Researcher: How does a small helical binder cover a site where aromatic and aliphatic side chains lie among charged ones, without leaving polar groups unpartnered? The target is a Staphylococcus GNAT family N-acetyltransferase.

Target sequence: MAIRKANSKELEEINRMVPDVFKSSITVDFDLSEASMRAMSKQLLQEGASYFIYSEDEVIQGFVLVDKKVDALEQKEYGFIYELYVLEAYRNQGIAEALIHFVNDYYKRHNVSEVRLNVYASNCAKNLYEKLGFRERNITMSIDI

Starting minibinder: MSEDFLELVRQFLESGKKIKDPEIRRDVVRVSERLLEAYKKGKTKEAKEEFLEVFFAVFSNNP

Predicted complex (target, then binder):
Amino acid sequence: MAIRKANSKELEEINRMVPDVFKSSITVDFDLSEASMRAMSKQLLQEGASYFIYSEDEVIQGFVLVDKKVDALEQKEYGFIYELYVLEAYRNQGIAEALIHFVNDYYKRHNVSEVRLNVYASNCAKNLYEKLGFRERNITMSIDI
Amino acid sequence: MSEDFLELVRQFLESGKKIKDPEIRRDVVRVSERLLEAYKKGKTKEAKEEFLEVFFAVFSNNP
């Protein structure tokens, strides 16, 4: 059992999951084709994003998609978490926490001192991230008129 | 950007207009339109990064 960067076979396995991962979201009923959804993953990998996987008994149980970014105003690098997913059968076993700790250590070893992510205020995953030490940076507020 | 990715952006925009949550709807429309406009101008890096961040935030699951 180890968390590691996905190899080419594992990337193909994740790519096959992509339509089901997105369709399982309860946030919005989007009309996206499978080809379009897979094109998104291809675009991110071409731009240097990386998948890290949690695998046990040769089964991918969860994964995290990350990229290193530059803050234009501060002119410093930060890690960014695009996606954190744990297969439903393996939830509530500390896998998400393990993946996040791995990402934090990974970036720390690469002299990157900050990791960021985005969540909508209504997403209960925010509670996990706060428990793990993430703090709110910016809040966008709106009113319809 | 590939034509398949541009089609994703268009699909995301059109479906996003129907979102009932106004915070999510506004973000989806804004980042999609920004990226389509940036494509016309040939300078897409920042708009694409913002688009992808919003895209994955919308599809995030509770792990």

Modeller: Every structure and change in binding here is computed, not measured. Each variant carries replacements in the binder and is compared with the baseline, the best design so far.

Researcher: Pro22 grazes target Asp144, with which Arg26 forms a salt bridge. Is binding enhanced by p.Pro22Arg with p.Arg26Ile?

Modeller: No, predicted binding is essentially unaltered. Ile26 has no lasting contact, and Arg22 only brushes target Ser142 and Asp144. New contacts, including binder Glu23's hydrogen bond to Ser142, may offset the lost bridge.

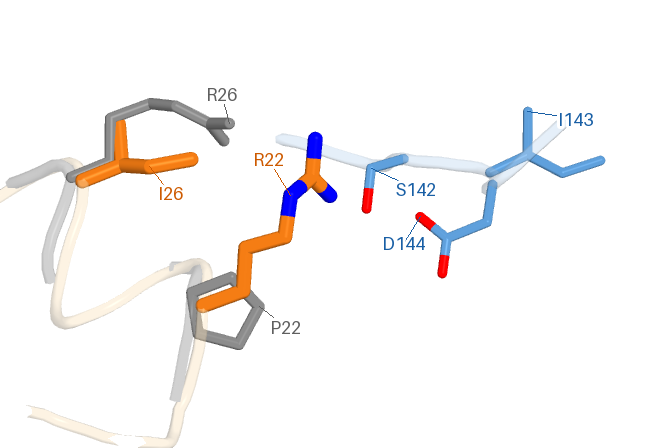
p.Pro22Arg and p.Arg26Ile near target Ser142 and Asp144, with old side chains gray, new ones orange and target residues blue. Throughout, dashed lines are the polar contacts of just the one model drawn; the text goes by what most predictions agree on, which may be fewer bonds.

Researcher: Glu49 skims target Lys69 and Tyr82; Phe59 lies against target Phe22, Phe30 and Leu32. Predict how p.Glu49Arg with p.Phe59Met affects complex formation.

Modeller: It is predicted to be unaffected. Arg49 stays marginal, and Met59 keeps both target phenylalanines, so a flexible hydrophobic chain may suffice.

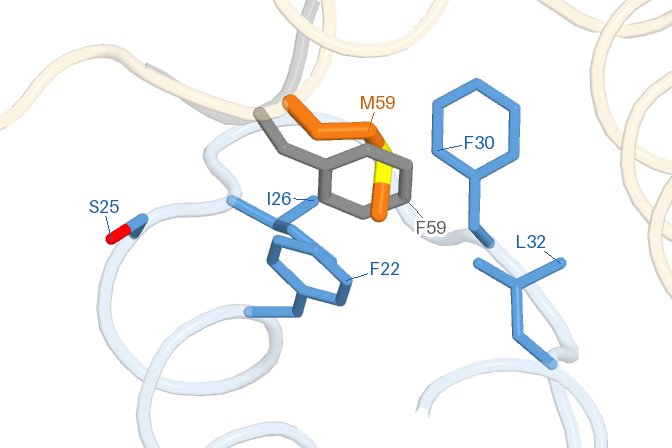
p.Phe59Met beside target Phe22, Phe30 and Leu32.

Researcher: Asp27, in helix 2, touches and hydrogen-bonds to target Tyr120. What's the verdict on p.Asp27Leu?

Modeller: Unfavorable: much weaker predicted binding. Leu27 makes no persistent contact, probably because it cannot replace the carboxylate as a hydrogen-bond acceptor.

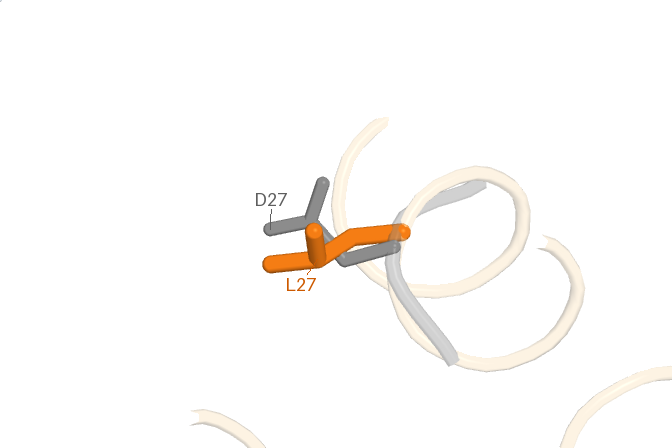
p.Asp27Leu, with the old binder overlaid on the new pose.

Researcher: Ala57, in helix 3, sits against target Asn118 and Tyr120. Does p.Ala57Trp enhance binding?

Modeller: No, modelled binding is diminished. Tryptophan keeps both partners, but binder Arg26 loses its bridge to target Asp144. The bulky ring may disturb the fit.

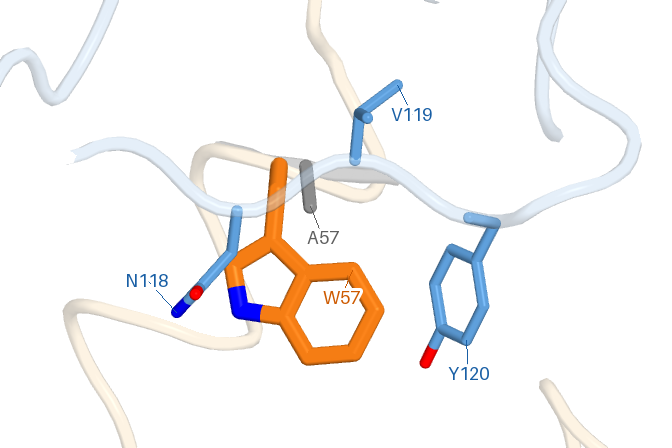
p.Ala57Trp beside target Asn118 and Tyr120.

Researcher: Phe55 contacts target Phe22, Leu32 and Met40. What does p.Phe55Tyr do to complex formation?

Modeller: The prediction leaves it unaffected. Tyr55 retains target Phe22 and Met40, suggesting that the ring does much the same job despite its hydroxyl.

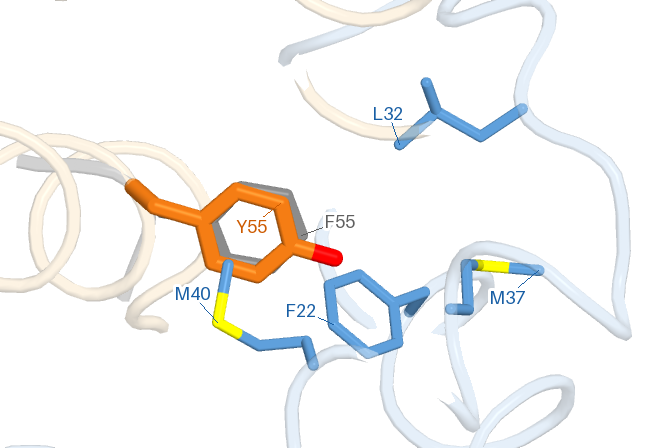
p.Phe55Tyr among target Phe22, Leu32 and Met40.

Researcher: Lys48 lies along target Gln43 and Glu47, forming a salt bridge with the latter. Your verdict on p.Lys48Met?

Modeller: Favorable: much stronger predicted binding, making this the baseline. Met48 touches both residues without the bridge. Methionine may provide the packing without the cost of dehydrating a charge, though contacts also shift elsewhere.

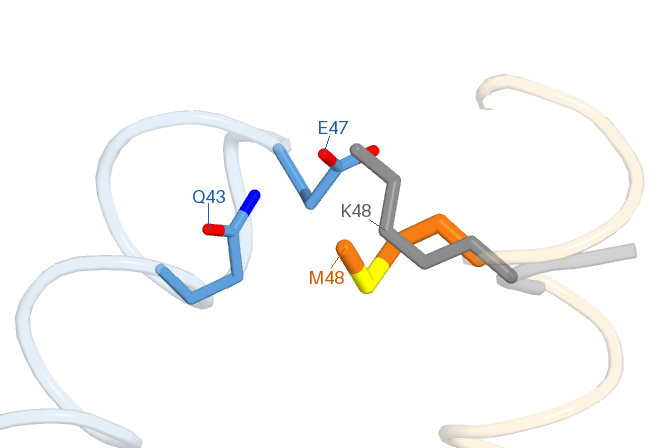
p.Lys48Met beside target Gln43 and Glu47.

Researcher: Phe56 nestles among target Phe22, Met40, Leu44, Leu65, Tyr82 and Glu83. Is binding enhanced by p.Phe56Tyr?

Modeller: No, it is predicted to diminish. The partners are unchanged, so contacts don't explain it; burying a hydroxyl in this largely nonpolar pocket may be costly.

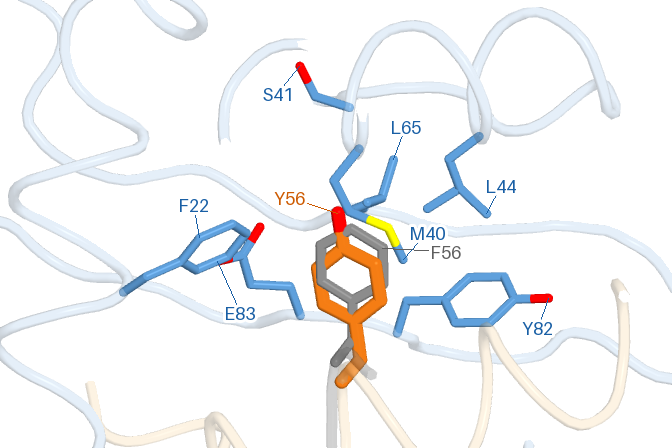
p.Phe56Tyr among target Phe22, Leu44, Leu65 and Tyr82.

Researcher: Asp27 bonds to target Tyr120, and Leu52 meets target Met40, Leu44 and Tyr82. Predict the outcome of p.Asp27Met with p.Leu52His.

Modeller: Complex formation is predicted to be strongly disfavored. Met27 loses hold of the target, and the more polar His52 gives up target Tyr82. Either could be responsible, although the lost hydrogen bond echoes p.Asp27Leu.

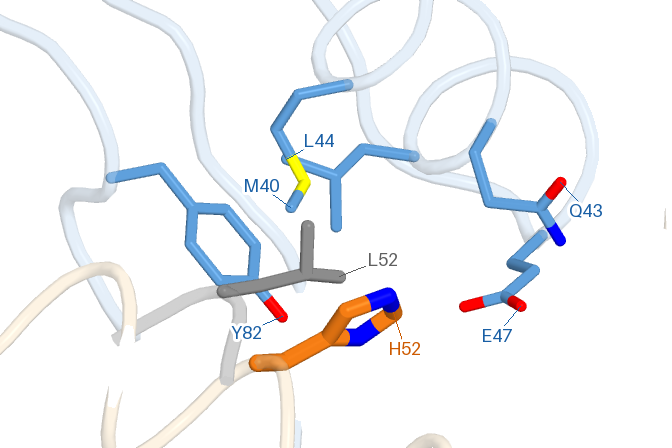
p.Leu52His near target Met40, Leu44 and Tyr82.

Researcher: Glu53 bridges to target Lys69 and touches its neighbors Phe80 and Tyr82; binder Phe55 now meets target Phe22, Phe30 and Met40. What's the verdict on p.Glu53Arg with p.Phe55Arg?

Modeller: Unfavorable: far weaker computed binding. Arg53 loses the bridge and merely grazes target Asn118, while Arg55 retains target Phe22 and Met40. Reversing a charge near lysine and placing one among hydrophobic groups could both hurt.

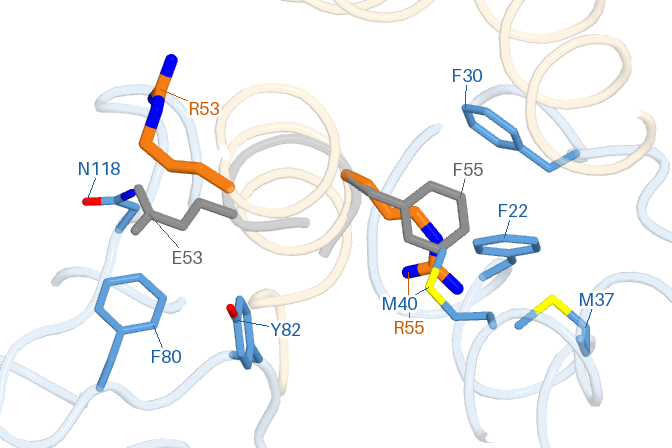
p.Glu53Arg and p.Phe55Arg with target Phe22, Met40, Phe80 and Asn118.

Researcher: Does p.Glu53Tyr alone, replacing that same partner of target Lys69, enhance binding?

Modeller: No, predicted binding is greatly diminished. Tyr53 touches target Phe80 and Asn118, with a backbone hydrogen bond to the latter, but these apparently cannot substitute for the salt bridge.

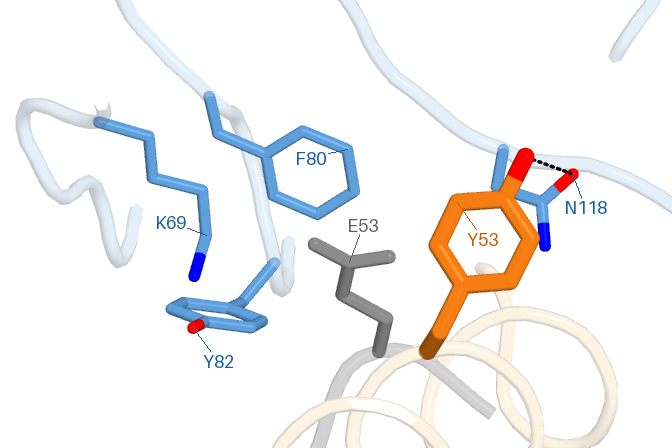
p.Glu53Tyr near target Lys69, Phe80 and Asn118.

Researcher: Phe5, in helix 1, covers target Ala39, Met40 and Gln43. Predict the effect of p.Phe5Ala.

Modeller: Complex formation is expected to be disfavored. Alanine scarcely reaches target Ala39 and Met40, presumably leaving that surface poorly covered.

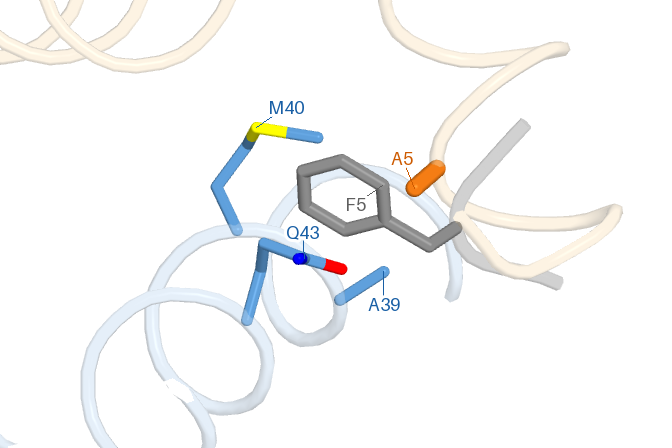
p.Phe5Ala opposite target Ala39, Met40 and Gln43.

Researcher: In this baseline, Ala57 rests on target Tyr120. Your verdict on p.Ala57Val?

Modeller: Unfavorable: weaker modelled binding, although valine adds target Asn118 and Val119. As with tryptophan, space may be limited, and valine's branching also suits helices less well.

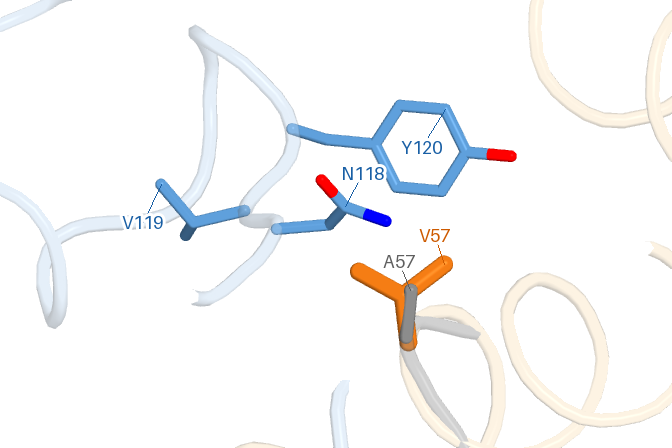
p.Ala57Val beside target Asn118, Val119 and Tyr120.

Researcher: Ile24 also leans on target Tyr120. Is binding enhanced by p.Ile24Tyr?

Modeller: No, the prediction is diminished binding. Tyr24 keeps that contact and adds target Val28, while contacts elsewhere come and go. They offer no clear explanation.

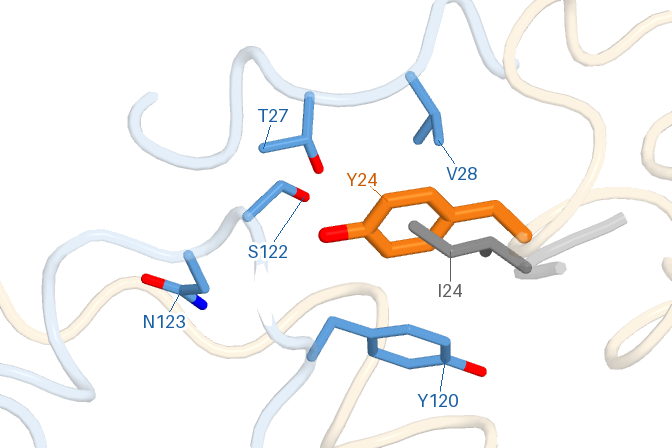
p.Ile24Tyr near target Val28 and Tyr120.

Researcher: Leu8 touches target Ser36 and Met40; Phe59 touches target Phe22 and Phe30. Predict the outcome of p.Leu8Gly with p.Phe59Met.

Modeller: Complex formation is predicted to be favored, and both replacements join the baseline. Met59 keeps both partners, while binder Gly8 and Asp4 make backbone hydrogen bonds to target Ser36. Removing leucine may let helix 1 settle closer, but neither replacement appears alone, so neither can take the credit.

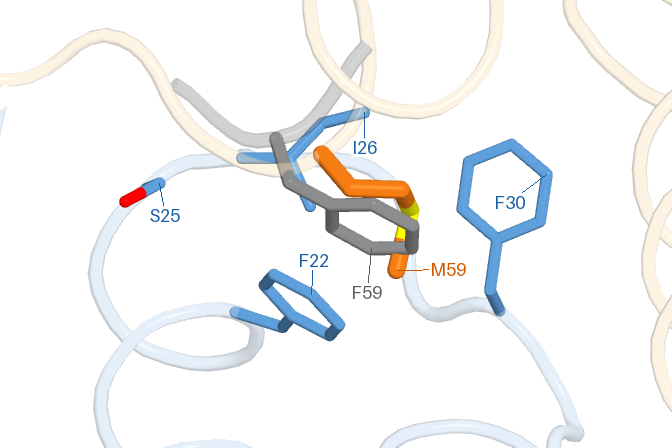
p.Phe59Met beside target Phe22 and Phe30.

Researcher: Leu52 contacts target Met40 and Leu44, and Phe56 fills its pocket, now including target Ser41. What's the verdict on p.Leu52Met with p.Phe56Ile?

Modeller: Unfavorable: weaker predicted binding. Met52 keeps its partners, but Ile56 loses target Met40, Ser41 and Leu65. An underfilled pocket is plausible, though the two effects aren't separated.

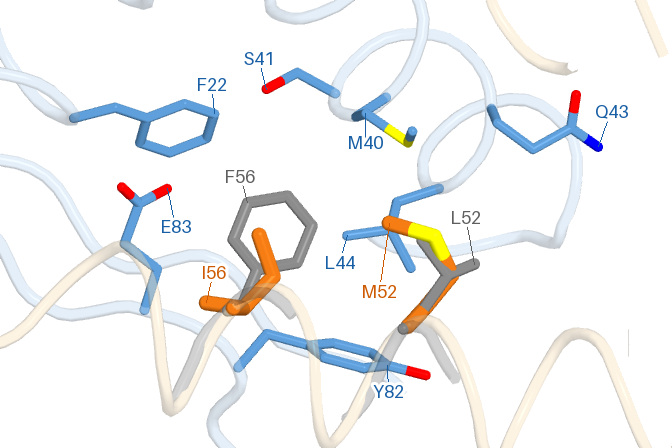
p.Leu52Met and p.Phe56Ile among target Phe22, Met40, Leu44 and Tyr82.

Researcher: Phe5 still covers target Ala39, Met40 and Gln43. Does p.Phe5Val enhance binding?

Modeller: No, computed binding is essentially unaltered. Valine holds target Ala39 and Met40, which alanine hardly reached in the earlier baseline, so moderate hydrophobic bulk may be enough.

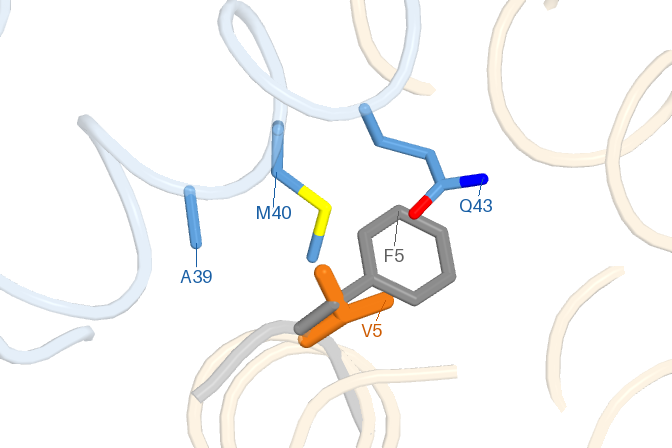
p.Phe5Val opposite target Ala39, Met40 and Gln43.

Researcher: Gly8 bonds to target Ser36, and Phe56 occupies the pocket beside target Glu83. Predict the effect of p.Gly8Ala with p.Phe56Lys.

Modeller: Complex formation is predicted to be unaffected. Ala8 touches target Ser36 and Met40. Lys56 lies along target Leu44 and Tyr82 and forms a salt bridge with Glu83. That bridge, alanine's packing, or both may compensate for the missing ring.

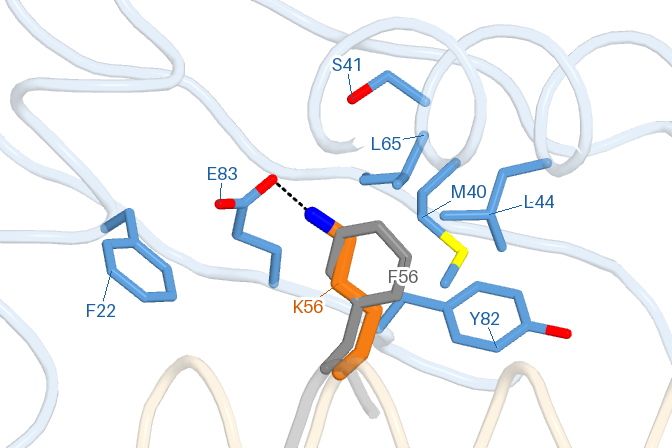
p.Phe56Lys among target Leu44, Tyr82 and Glu83.

Researcher: Ser60, in the tail, touches target Phe22 and hydrogen-bonds to target Glu83. Your verdict on p.Ser60Asp?

Modeller: Indifferent: no real predicted change. Asp60 hydrogen-bonds to target Tyr129 and, through its backbone, target Asn123, while binder Pro63 loses its packing. Gains and losses may cancel.

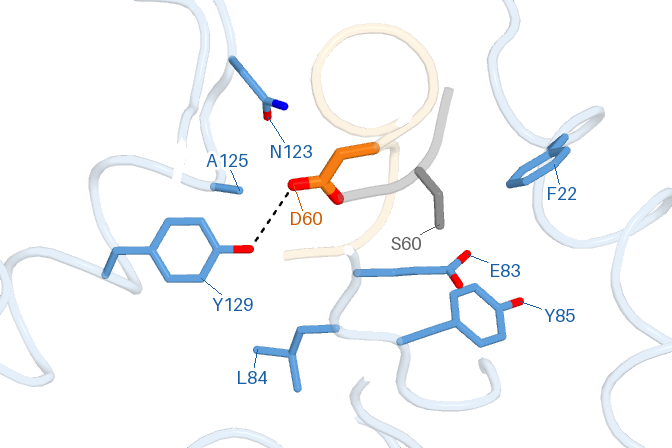
p.Ser60Asp near target Glu83, Asn123 and Tyr129.

Researcher: Val9 only brushes target Met40, while binder Phe51 rests against it. Is binding enhanced by p.Val9Tyr with p.Phe51Asn?

Modeller: No, predicted binding is sharply diminished. Tyr9 reaches that methionine, but Asn51 has no stable target contact. Losing a hydrophobic ring or crowding the binder's helices might be responsible; the pair leaves this unresolved.

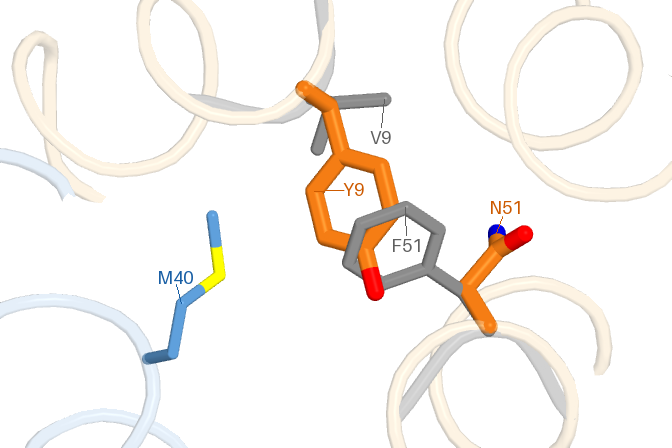
p.Val9Tyr and p.Phe51Asn around target Met40.

Researcher: Which design comes out best overall?

Modeller: The one carrying p.Leu8Gly, p.Lys48Met and p.Phe59Met. It is predicted to bind far better than the start, with a confidently modelled interface.

Its sequence: MSEDFLEGVRQFLESGKKIKDPEIRRDVVRVSERLLEAYKKGKTKEAMEEFLEVFFAVMSNNP

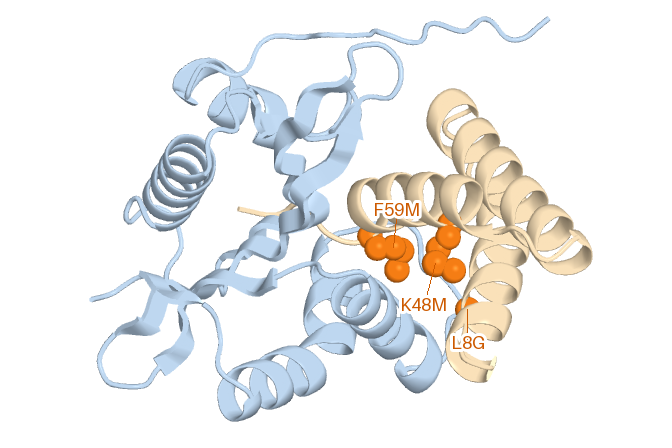
The final complex, with the target pale blue, the binder pale orange and side chains differing from the start as orange spheres.

Researcher: So what does this target want from a binder?

Modeller: The predictions favor hydrophobic cover over target Phe22, Phe30, Met40 and Leu44, supplied by binder positions 5, 12, 51, 52, 55, 56 and 59. There is latitude: valine serves at 5, tyrosine at 55 and methionine at 59. Position 56 prefers phenylalanine to tyrosine, while lysine, bridging to target Glu83, is tolerated alongside binder Ala8.

Around that patch, they favor Asp27 for target Tyr120, Glu53 for target Lys69, and uncharged methionine over lysine at 48. Gly8 is favored together with Met59. They argue against removing either of those acids, enlarging Ala57, shrinking Phe5 to alanine or putting tyrosine at 24. Polar residues at 51, 52 and 55 also look risky, though that evidence comes only from paired replacements.